# Reading the interface of a minibinder for an Rrf2 family regulator

The target is an Rrf2 family transcriptional regulator from Spirochaetaceae, possibly a single domain of it.

Target sequence: MKISAQGRYAVRAVINLSRTNLEQKSVREIAKEEAISFDFLEKIFSKLKKHGIITSKRGAHGGFYLVKPSKEISVYSILVAVGEDLAPTPCGTDKCSLECDISYFWNMTKVHVSSYFENMSIADIIERKIQ

The binder is a helical miniprotein of 91 residues.

Starting sequence: GAFAGYSGDPEYTFRQYYRAIKELLKSGGDIEELMELFLDFIDFMWELSNDEVDEFYDEFKRLEKEAYRFLRENGLEEKFFERKRERRARQ

Structure prediction before any mutation:
């Protein structure tokens, strides 16, 4: 399993936005600060907004904000929002073409990995509370 | 998109987009072609695998910056964003 560029950049962008102390940030500002492609970040933010992780305000002061405090935003929610498939192999998923005696093991592996990310918030990363 | 070899050889396809866009930026050629080609290139980059994105990413970012500078200097940036919105509405 390898976390995509989209997933890595999405987590970095949400962390960056969480440091704004309730002030909005534009895609351009974050892209510059994080050295992320503007167009990549636009696609990421579109997906994060669609999944309720960030929102925007209309008008002259348009920008993006987190919908929730960083302690309430899991890494899992971000990764899924940008389309990450957290399955370590196709085994035990609907993409497996073979019936496999150990498919239950790989499915449980996916559950364990997903649980790890679900229990890790953006605040946990920022505060280095990963043990 | 514009280049039929898209799914077969990512490096070839990347080089074709890069060169075509670079040439249009230098010559100040067909603006409509530039905008559509740039949007095709963004979509191509988004669909690449992780290793392929990482391989081309720095070159892509440099060309992206150059393209946006061209659009701003010619008063075309808002037109481009409108075109981007229209393209997404058709998906």

The site joins two stretches of the target: one near the N-terminus, including Ser4, Ala5, Gln6, Arg8 and Tyr9, and another where Ser37 leads into a helix bearing Phe38, Asp39, Phe40, Glu42 and Lys43. All structures and binding effects described here are computed, not measured.

Each candidate is compared with the parent sequence, the best design up to that point. Mutations are always in the binder.

## 1. Positions 46, 50 and 60

Q: What happens with leucine in place of Trp46, glutamine in place of Asn50 and tyrosine in place of Phe60?

A: Predicted affinity is lower. Trp46 lies against the target's Gln6, Phe40, Lys43, Ile44 and Lys47, whereas the smaller leucine reaches only Lys43. Gln50 trades hydrogen bonds to the backbone of target Lys2 and Ala5 for one to Ser4, and Tyr60 bonds to target Asp39. Salt bridges from binder Asp43 and Asp54 also vanish. No single mutation can be blamed.

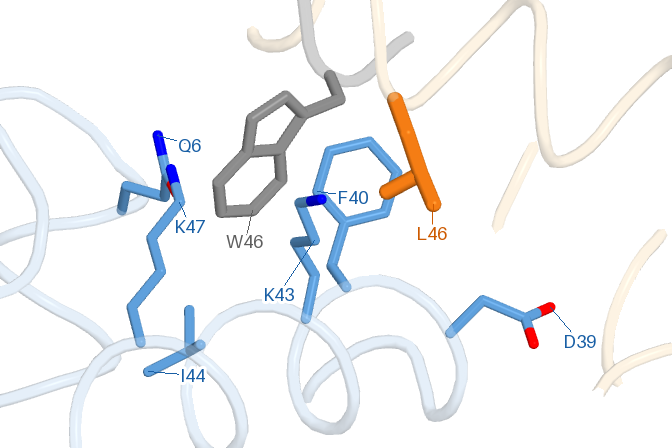
Leucine in place of Trp46 near target Gln6, Phe40 and Lys43, with the old side chain gray, the new one orange and target residues blue. Dashes in these pictures mark polar contacts in a single prediction; the text counts only contacts that most of the models share.

## 2. Positions 43, 64 and 81

Q: How does the binder fare with histidine in place of Asp43, arginine in place of Glu64 and tryptophan in place of Phe81?

A: It is predicted to bind much more weakly, and no reliable binding arrangement emerges. In the parent, Asp43 pairs with target Lys43, Phe81 rests on target Phe38, and Glu64 hydrogen-bonds to target Ser37 and the backbone of Phe38 and Asp39. Arginine probably cannot replace a carboxylate that accepts such bonds.

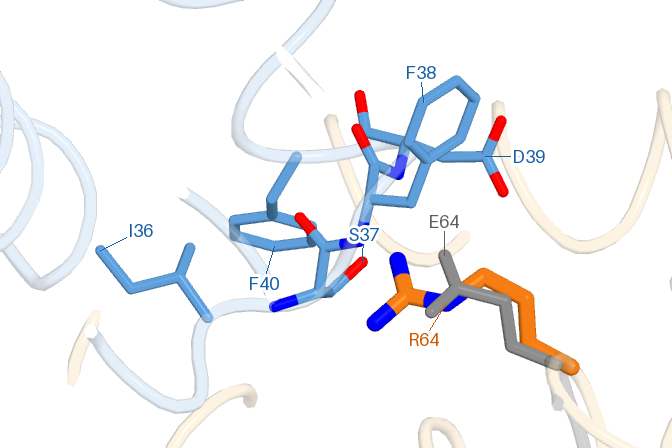
Arginine in place of Glu64, overlaid on the parent's pose beside target Ser37, Phe38 and Asp39.

## 3. Positions 60 and 88

Q: What follows from tyrosine in place of Phe60 and histidine in place of Arg88?

A: Predicted affinity falls sharply, leaving no dependable model of the complex. Phe60 sits against target Ser37 and Phe40, while Arg88 only grazes target Glu42. These contacts do not explain so large a loss.

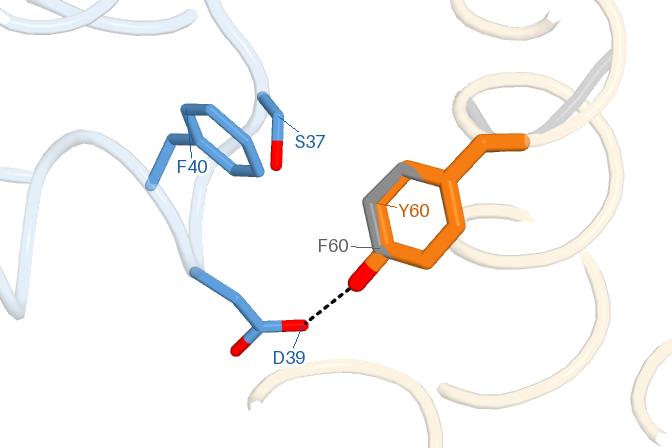
Tyrosine in place of Phe60, with target Ser37, Asp39 and Phe40.

## 4. Positions 84 and 88

Q: What is the effect of asparagine in place of Lys84 and lysine in place of Arg88?

A: The predicted effect is strongly negative, and the binder's placement becomes uncertain. Lys84, on the fourth helix, forms salt bridges with target Asp39 and Glu42. Short, neutral asparagine cannot do this, making it a likelier cause than the conservative change at 88.

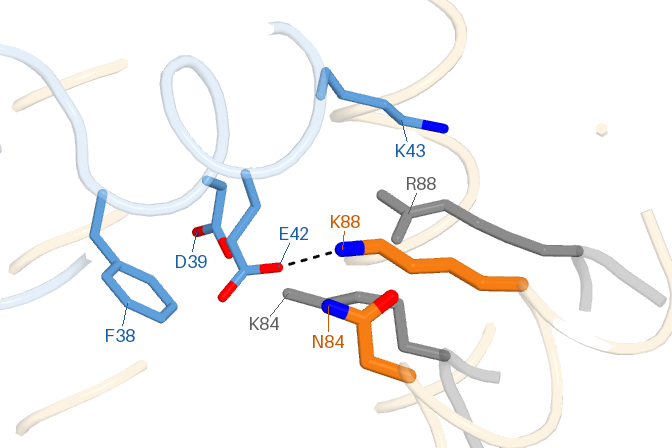
Asparagine in place of Lys84 and lysine in place of Arg88, near target Asp39 and Glu42.

## 5. Positions 50 and 77

Q: What about proline in place of Asn50 and asparagine in place of Glu77?

A: The pair is predicted to destabilize the complex greatly, with no trustworthy pose. Proline cannot supply Asn50's hydrogen bonds to the target backbone, and it restricts the binder's own backbone where the third helix begins. Glu77 merely brushes target Arg28, so proline is the more plausible cause.

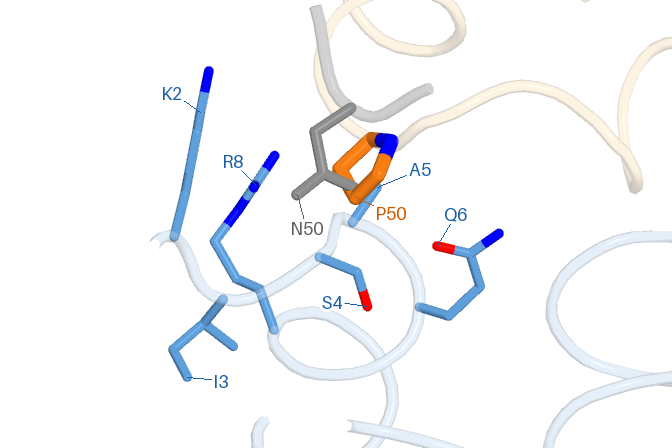
Proline in place of Asn50, overlaid on the parent's pose near target Lys2, Ser4 and Ala5.

## 6. Positions 42 and 46

Q: What comes of valine in place of Ile42 and leucine in place of Trp46?

A: Predicted affinity is about the same, and the parent stays. Val42 keeps touching target Asp39 but lets go of Lys43. Leu46 retains the backbone hydrogen bond to target Gln6 and still meets Phe40 and Lys43, suggesting that tryptophan's full bulk is dispensable.

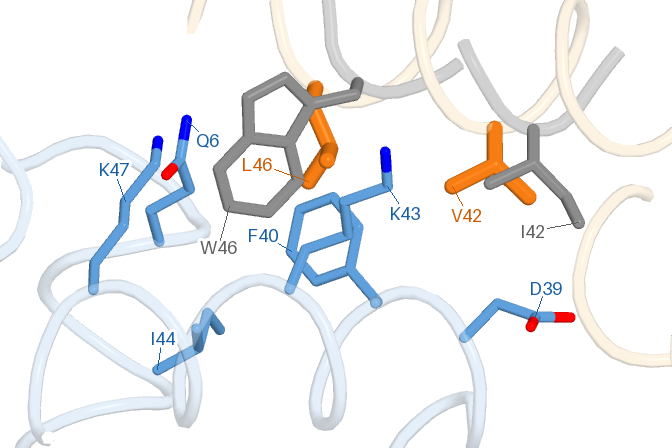
Leucine in place of Trp46 and valine in place of Ile42, with target Gln6, Asp39, Phe40 and Lys43.

## 7. Positions 46 and 50

Q: How does leucine in place of Trp46 combine with glutamate in place of Asn50?

A: Predicted affinity rises, and both mutations enter the parent sequence. Leu46 rests on target Phe40, while Glu50 lies against target Ser4 and hydrogen-bonds to the backbone of Ala5. A carboxylate may suit the exposed amides at the start of that target helix. Still, the salt bridges from binder Asp43 and Asp54 are lost, so the contacts explain the gain only partly.

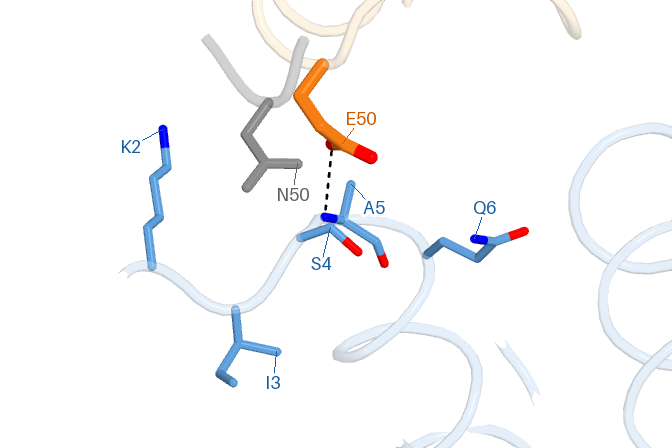
Glutamate in place of Asn50, beside target Ser4 and Ala5.

## 8. Positions 54, 64 and 77

Q: What results from glutamate in place of Asp54, asparagine in place of Glu64 and aspartate in place of Glu77?

A: Predicted affinity is far lower, and no convincing pose is found. Asp54 hardly meets the target in this parent, but Glu77 pairs with target Arg28, and Glu64 bonds to target Ser37 and the adjoining backbone. Shortening these two side chains may put their partners out of reach.

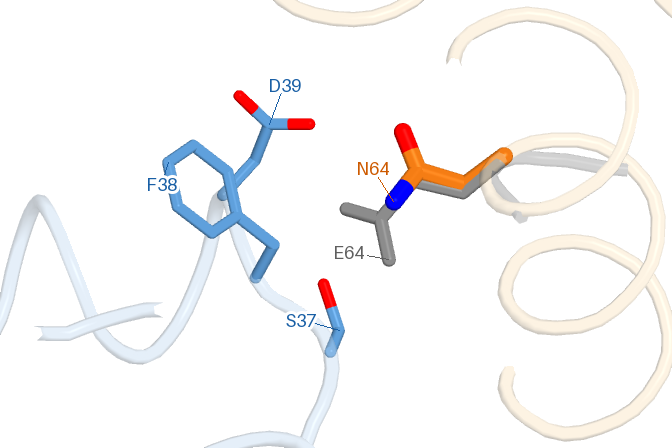
Asparagine in place of Glu64, overlaid on the parent's pose by target Ser37, Phe38 and Asp39.

## 9. Positions 57, 72 and 81

Q: What do isoleucine in place of Tyr57, glutamate in place of Arg72 and leucine in place of Phe81 do?

A: They are predicted to destabilize the complex markedly. Tyr57 touches target Tyr9, Ser37 and Phe40 and hydrogen-bonds to the Ser37 backbone; isoleucine keeps only Phe40. Leu81 loses target Phe38, and Glu72 removes a like charge near target Arg28 without gaining a lasting partner. The binder shifts, and Glu50 loses its contacts.

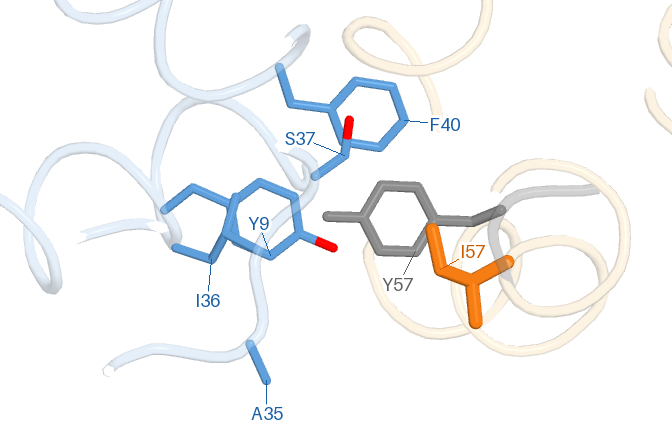
Isoleucine in place of Tyr57, with target Tyr9, Ser37 and Phe40.

## 10. Positions 50, 57 and 84

Q: What happens with methionine in place of Glu50, tryptophan in place of Tyr57 and arginine in place of Lys84?

A: The candidate is predicted to bind far more weakly and cannot be placed with confidence. Methionine lacks Glu50's carboxylate, tryptophan lacks Tyr57's hydroxyl, and arginine reshapes the charged group facing target Asp39 and Glu42. Any of these could contribute.

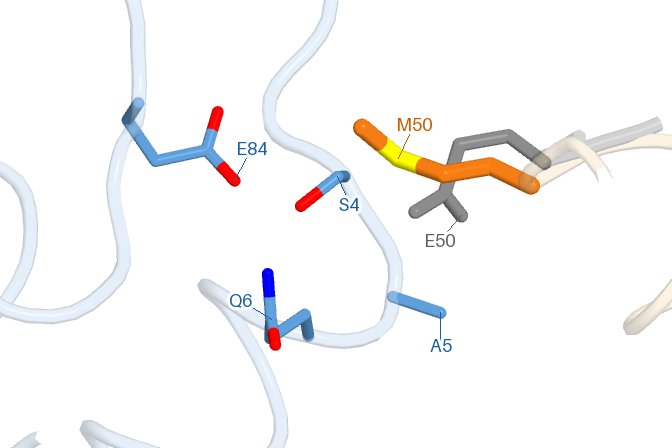
Methionine in place of Glu50, overlaid on the parent's pose near target Ser4 and Ala5.

## 11. Positions 50, 53 and 85

Q: What is the result of arginine in place of Glu50, isoleucine in place of Val53 and histidine in place of Arg85?

A: Predicted affinity falls steeply. Arg50 gives up the bond to target Ala5, but bonds to Ser4 and the backbone of Val82 and Gly83, and forms a salt bridge with target Glu84. Position 53 stays on target Phe40, and position 85 has no stable contact either way. The new contacts look favorable and do not account for the loss.

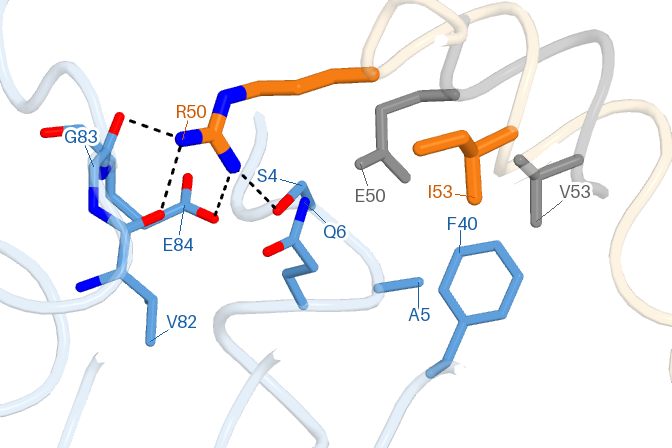
Arginine in place of Glu50 and isoleucine in place of Val53, with target Ser4, Phe40 and Glu84.

## 12. Positions 42 and 88

Q: What changes with valine in place of Ile42 and histidine in place of Arg88?

A: Predicted affinity is essentially unchanged, so the parent is kept. The binder shifts: Val42 adds target Phe40 to its Asp39 contact, and His88 settles against target Glu42, Lys43 and Ser46, where arginine had no lasting hold. Binder Asp43 regains its salt bridge, but Glu50 leaves target Ser4 and Ala5. Gains and losses may cancel.

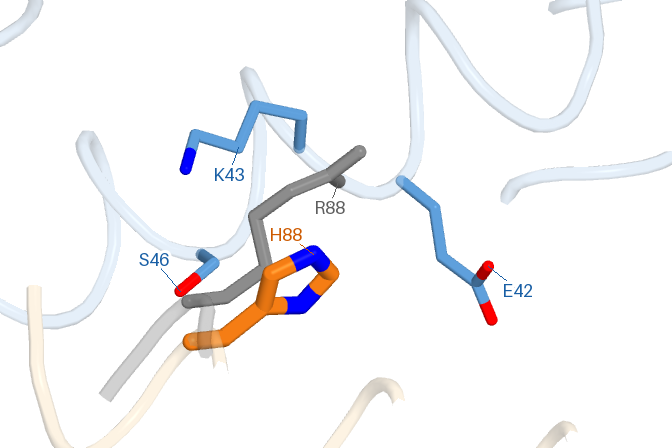
Histidine in place of Arg88 near target Glu42, Lys43 and Ser46, with the old binder overlaid on the new pose.

## 13. Positions 60 and 88

Q: How does the current parent respond to tyrosine in place of Phe60 and histidine in place of Arg88?

A: The predicted effect is negative. Tyr60 stays on target Phe40 and gains a hydrogen bond to Asp39, but loses Ser37. His88 finds no regular partner here, suggesting that its contacts depend on the shifted pose.

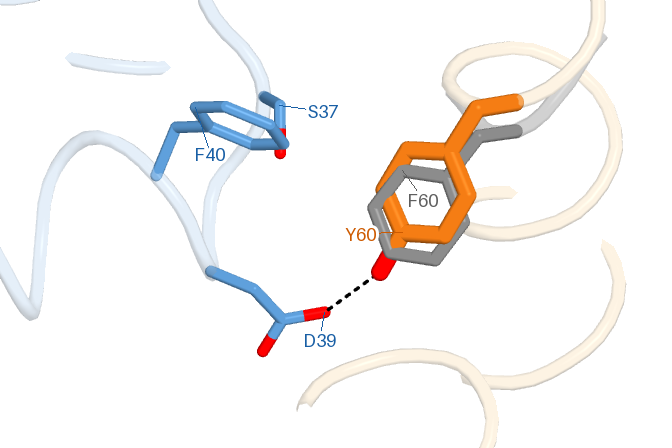
Tyrosine in place of Phe60, beside target Ser37, Asp39 and Phe40.

## 14. Positions 57 and 81

Q: What about asparagine in place of Tyr57 and alanine in place of Phe81?

A: Predicted affinity is lower. Asn57 only skims target Ala35 and Phe40, giving up tyrosine's packing and its bond to the Ser37 backbone. Ala81 no longer reaches target Phe38. The binder moves and Glu50 loses its hold, much as in candidate 9, which also replaces both rings.

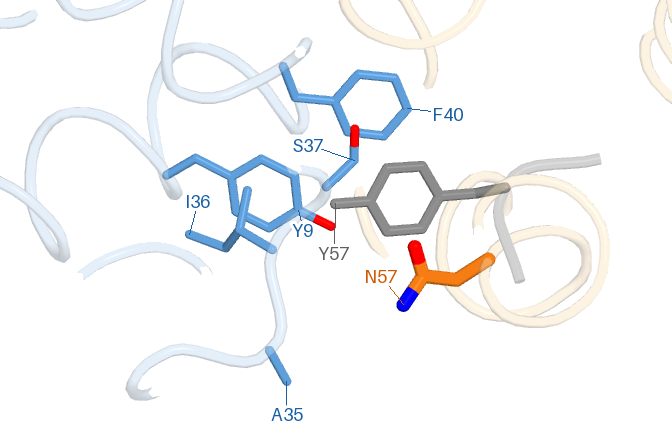
Asparagine in place of Tyr57, with target Tyr9, Ala35, Ser37 and Phe40.

## 15. Positions 42, 50 and 88

Q: What follows from valine in place of Ile42, glutamine in place of Glu50 and histidine in place of Arg88?

A: This candidate is predicted to bind more tightly and becomes the parent sequence. The binder shifts, with Val42 and His88 making the same contacts as in candidate 12. Gln50 now lies against target Arg8 and Tyr9 and hydrogen-bonds to both. It is the only difference from candidate 12, so glutamine earns the credit in this background, perhaps because its amide can both donate and accept hydrogen bonds.

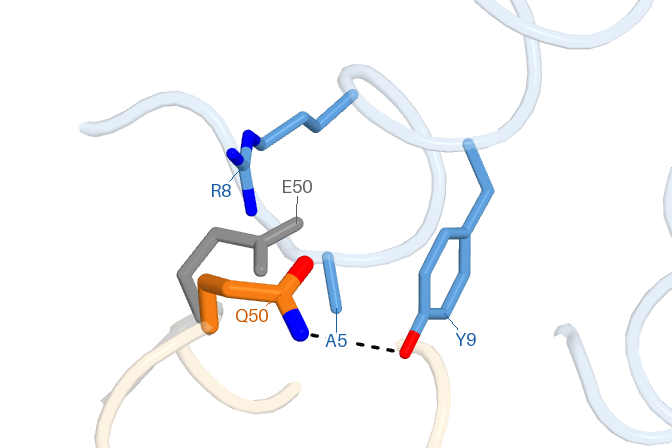
Glutamine in place of Glu50 near target Ala5, Arg8 and Tyr9, with the old binder overlaid on the new pose.

## 16. Positions 60 and 81

Q: What is the effect of tyrosine in place of Phe60 and alanine in place of Phe81?

A: The pair is predicted to stabilize the complex, and both are carried forward. Tyr60 rests on target Phe40 just as phenylalanine does. In this parent Phe81 only grazes target Glu42, so alanine gives up little. The contacts do not explain the gain. Both mutations appear in earlier candidates with lower predicted affinity, so context probably matters.

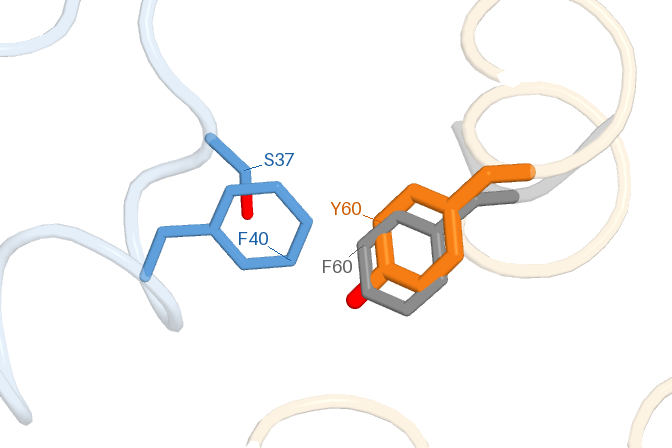
Tyrosine in place of Phe60, with target Ser37 and Phe40.

## 17. Positions 57 and 68

Q: What comes of glutamine in place of Tyr57 and tryptophan in place of Tyr68?

A: Predicted affinity falls. Gln57 loses both target Phe40 and the bond to the Ser37 backbone, whereas Trp68 preserves tyrosine's packing and hydrogen bond with target Asp39. Position 57 is the likelier cause.

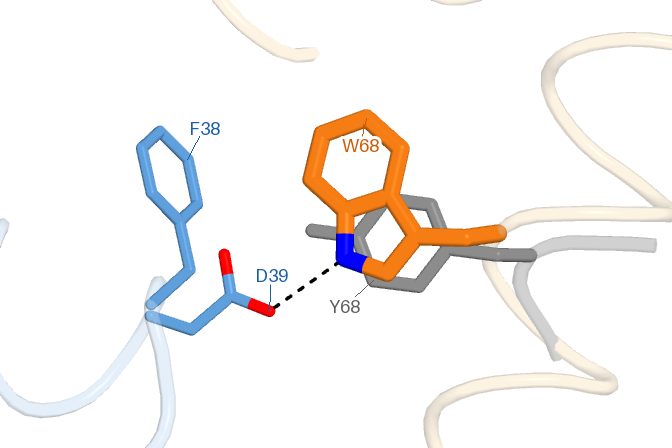
Tryptophan in place of Tyr68, near target Phe38 and Asp39.

## The resulting design

Candidate 16 is the best overall, with a confidently modelled interface and much higher predicted affinity than the start. It carries Val42, Leu46, Gln50, Tyr60, Ala81 and His88.

Final sequence: GAFAGYSGDPEYTFRQYYRAIKELLKSGGDIEELMELFLDFVDFMLELSQDEVDEFYDEYKRLEKEAYRFLRENGLEEKFAERKRERHARQ

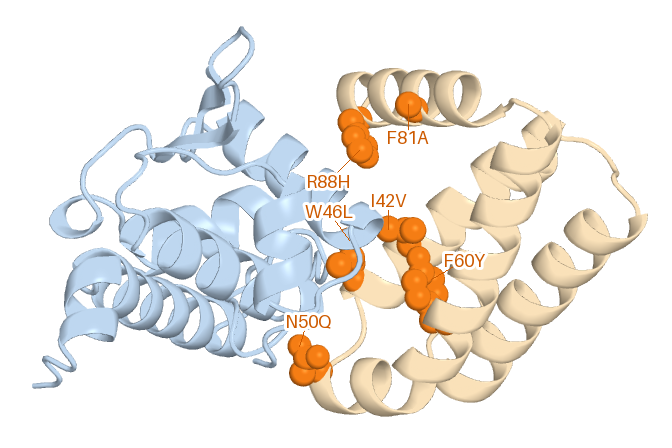
The final complex, with the target pale blue, the binder pale orange and side chains that differ from the start as orange spheres.

## What this target wants from a binder

The predictions favor a nonpolar surface around target Phe40, supplied by binder Val42, Met45, Leu46 and aromatic rings at 57 and 60. Leucine is large enough at 46, where the backbone also bonds to target Ser4 and Gln6. In the final pose, glutamine at 50 suits target Arg8 and Tyr9, and histidine at 88 fits against target Glu42, Lys43 and Ser46.

They also favor keeping the surrounding polar partners: binder Tyr57 and Glu64 for target Ser37, Tyr68 for Asp39, Lys84 for Asp39 and Glu42, and Asp43 for Lys43. Every candidate that replaces Tyr57, Glu64 or Lys84 has lower predicted affinity, as do those with proline, methionine or arginine at 50. These changes always come with other mutations, so their individual costs are uncertain, but the predictions suggest avoiding them.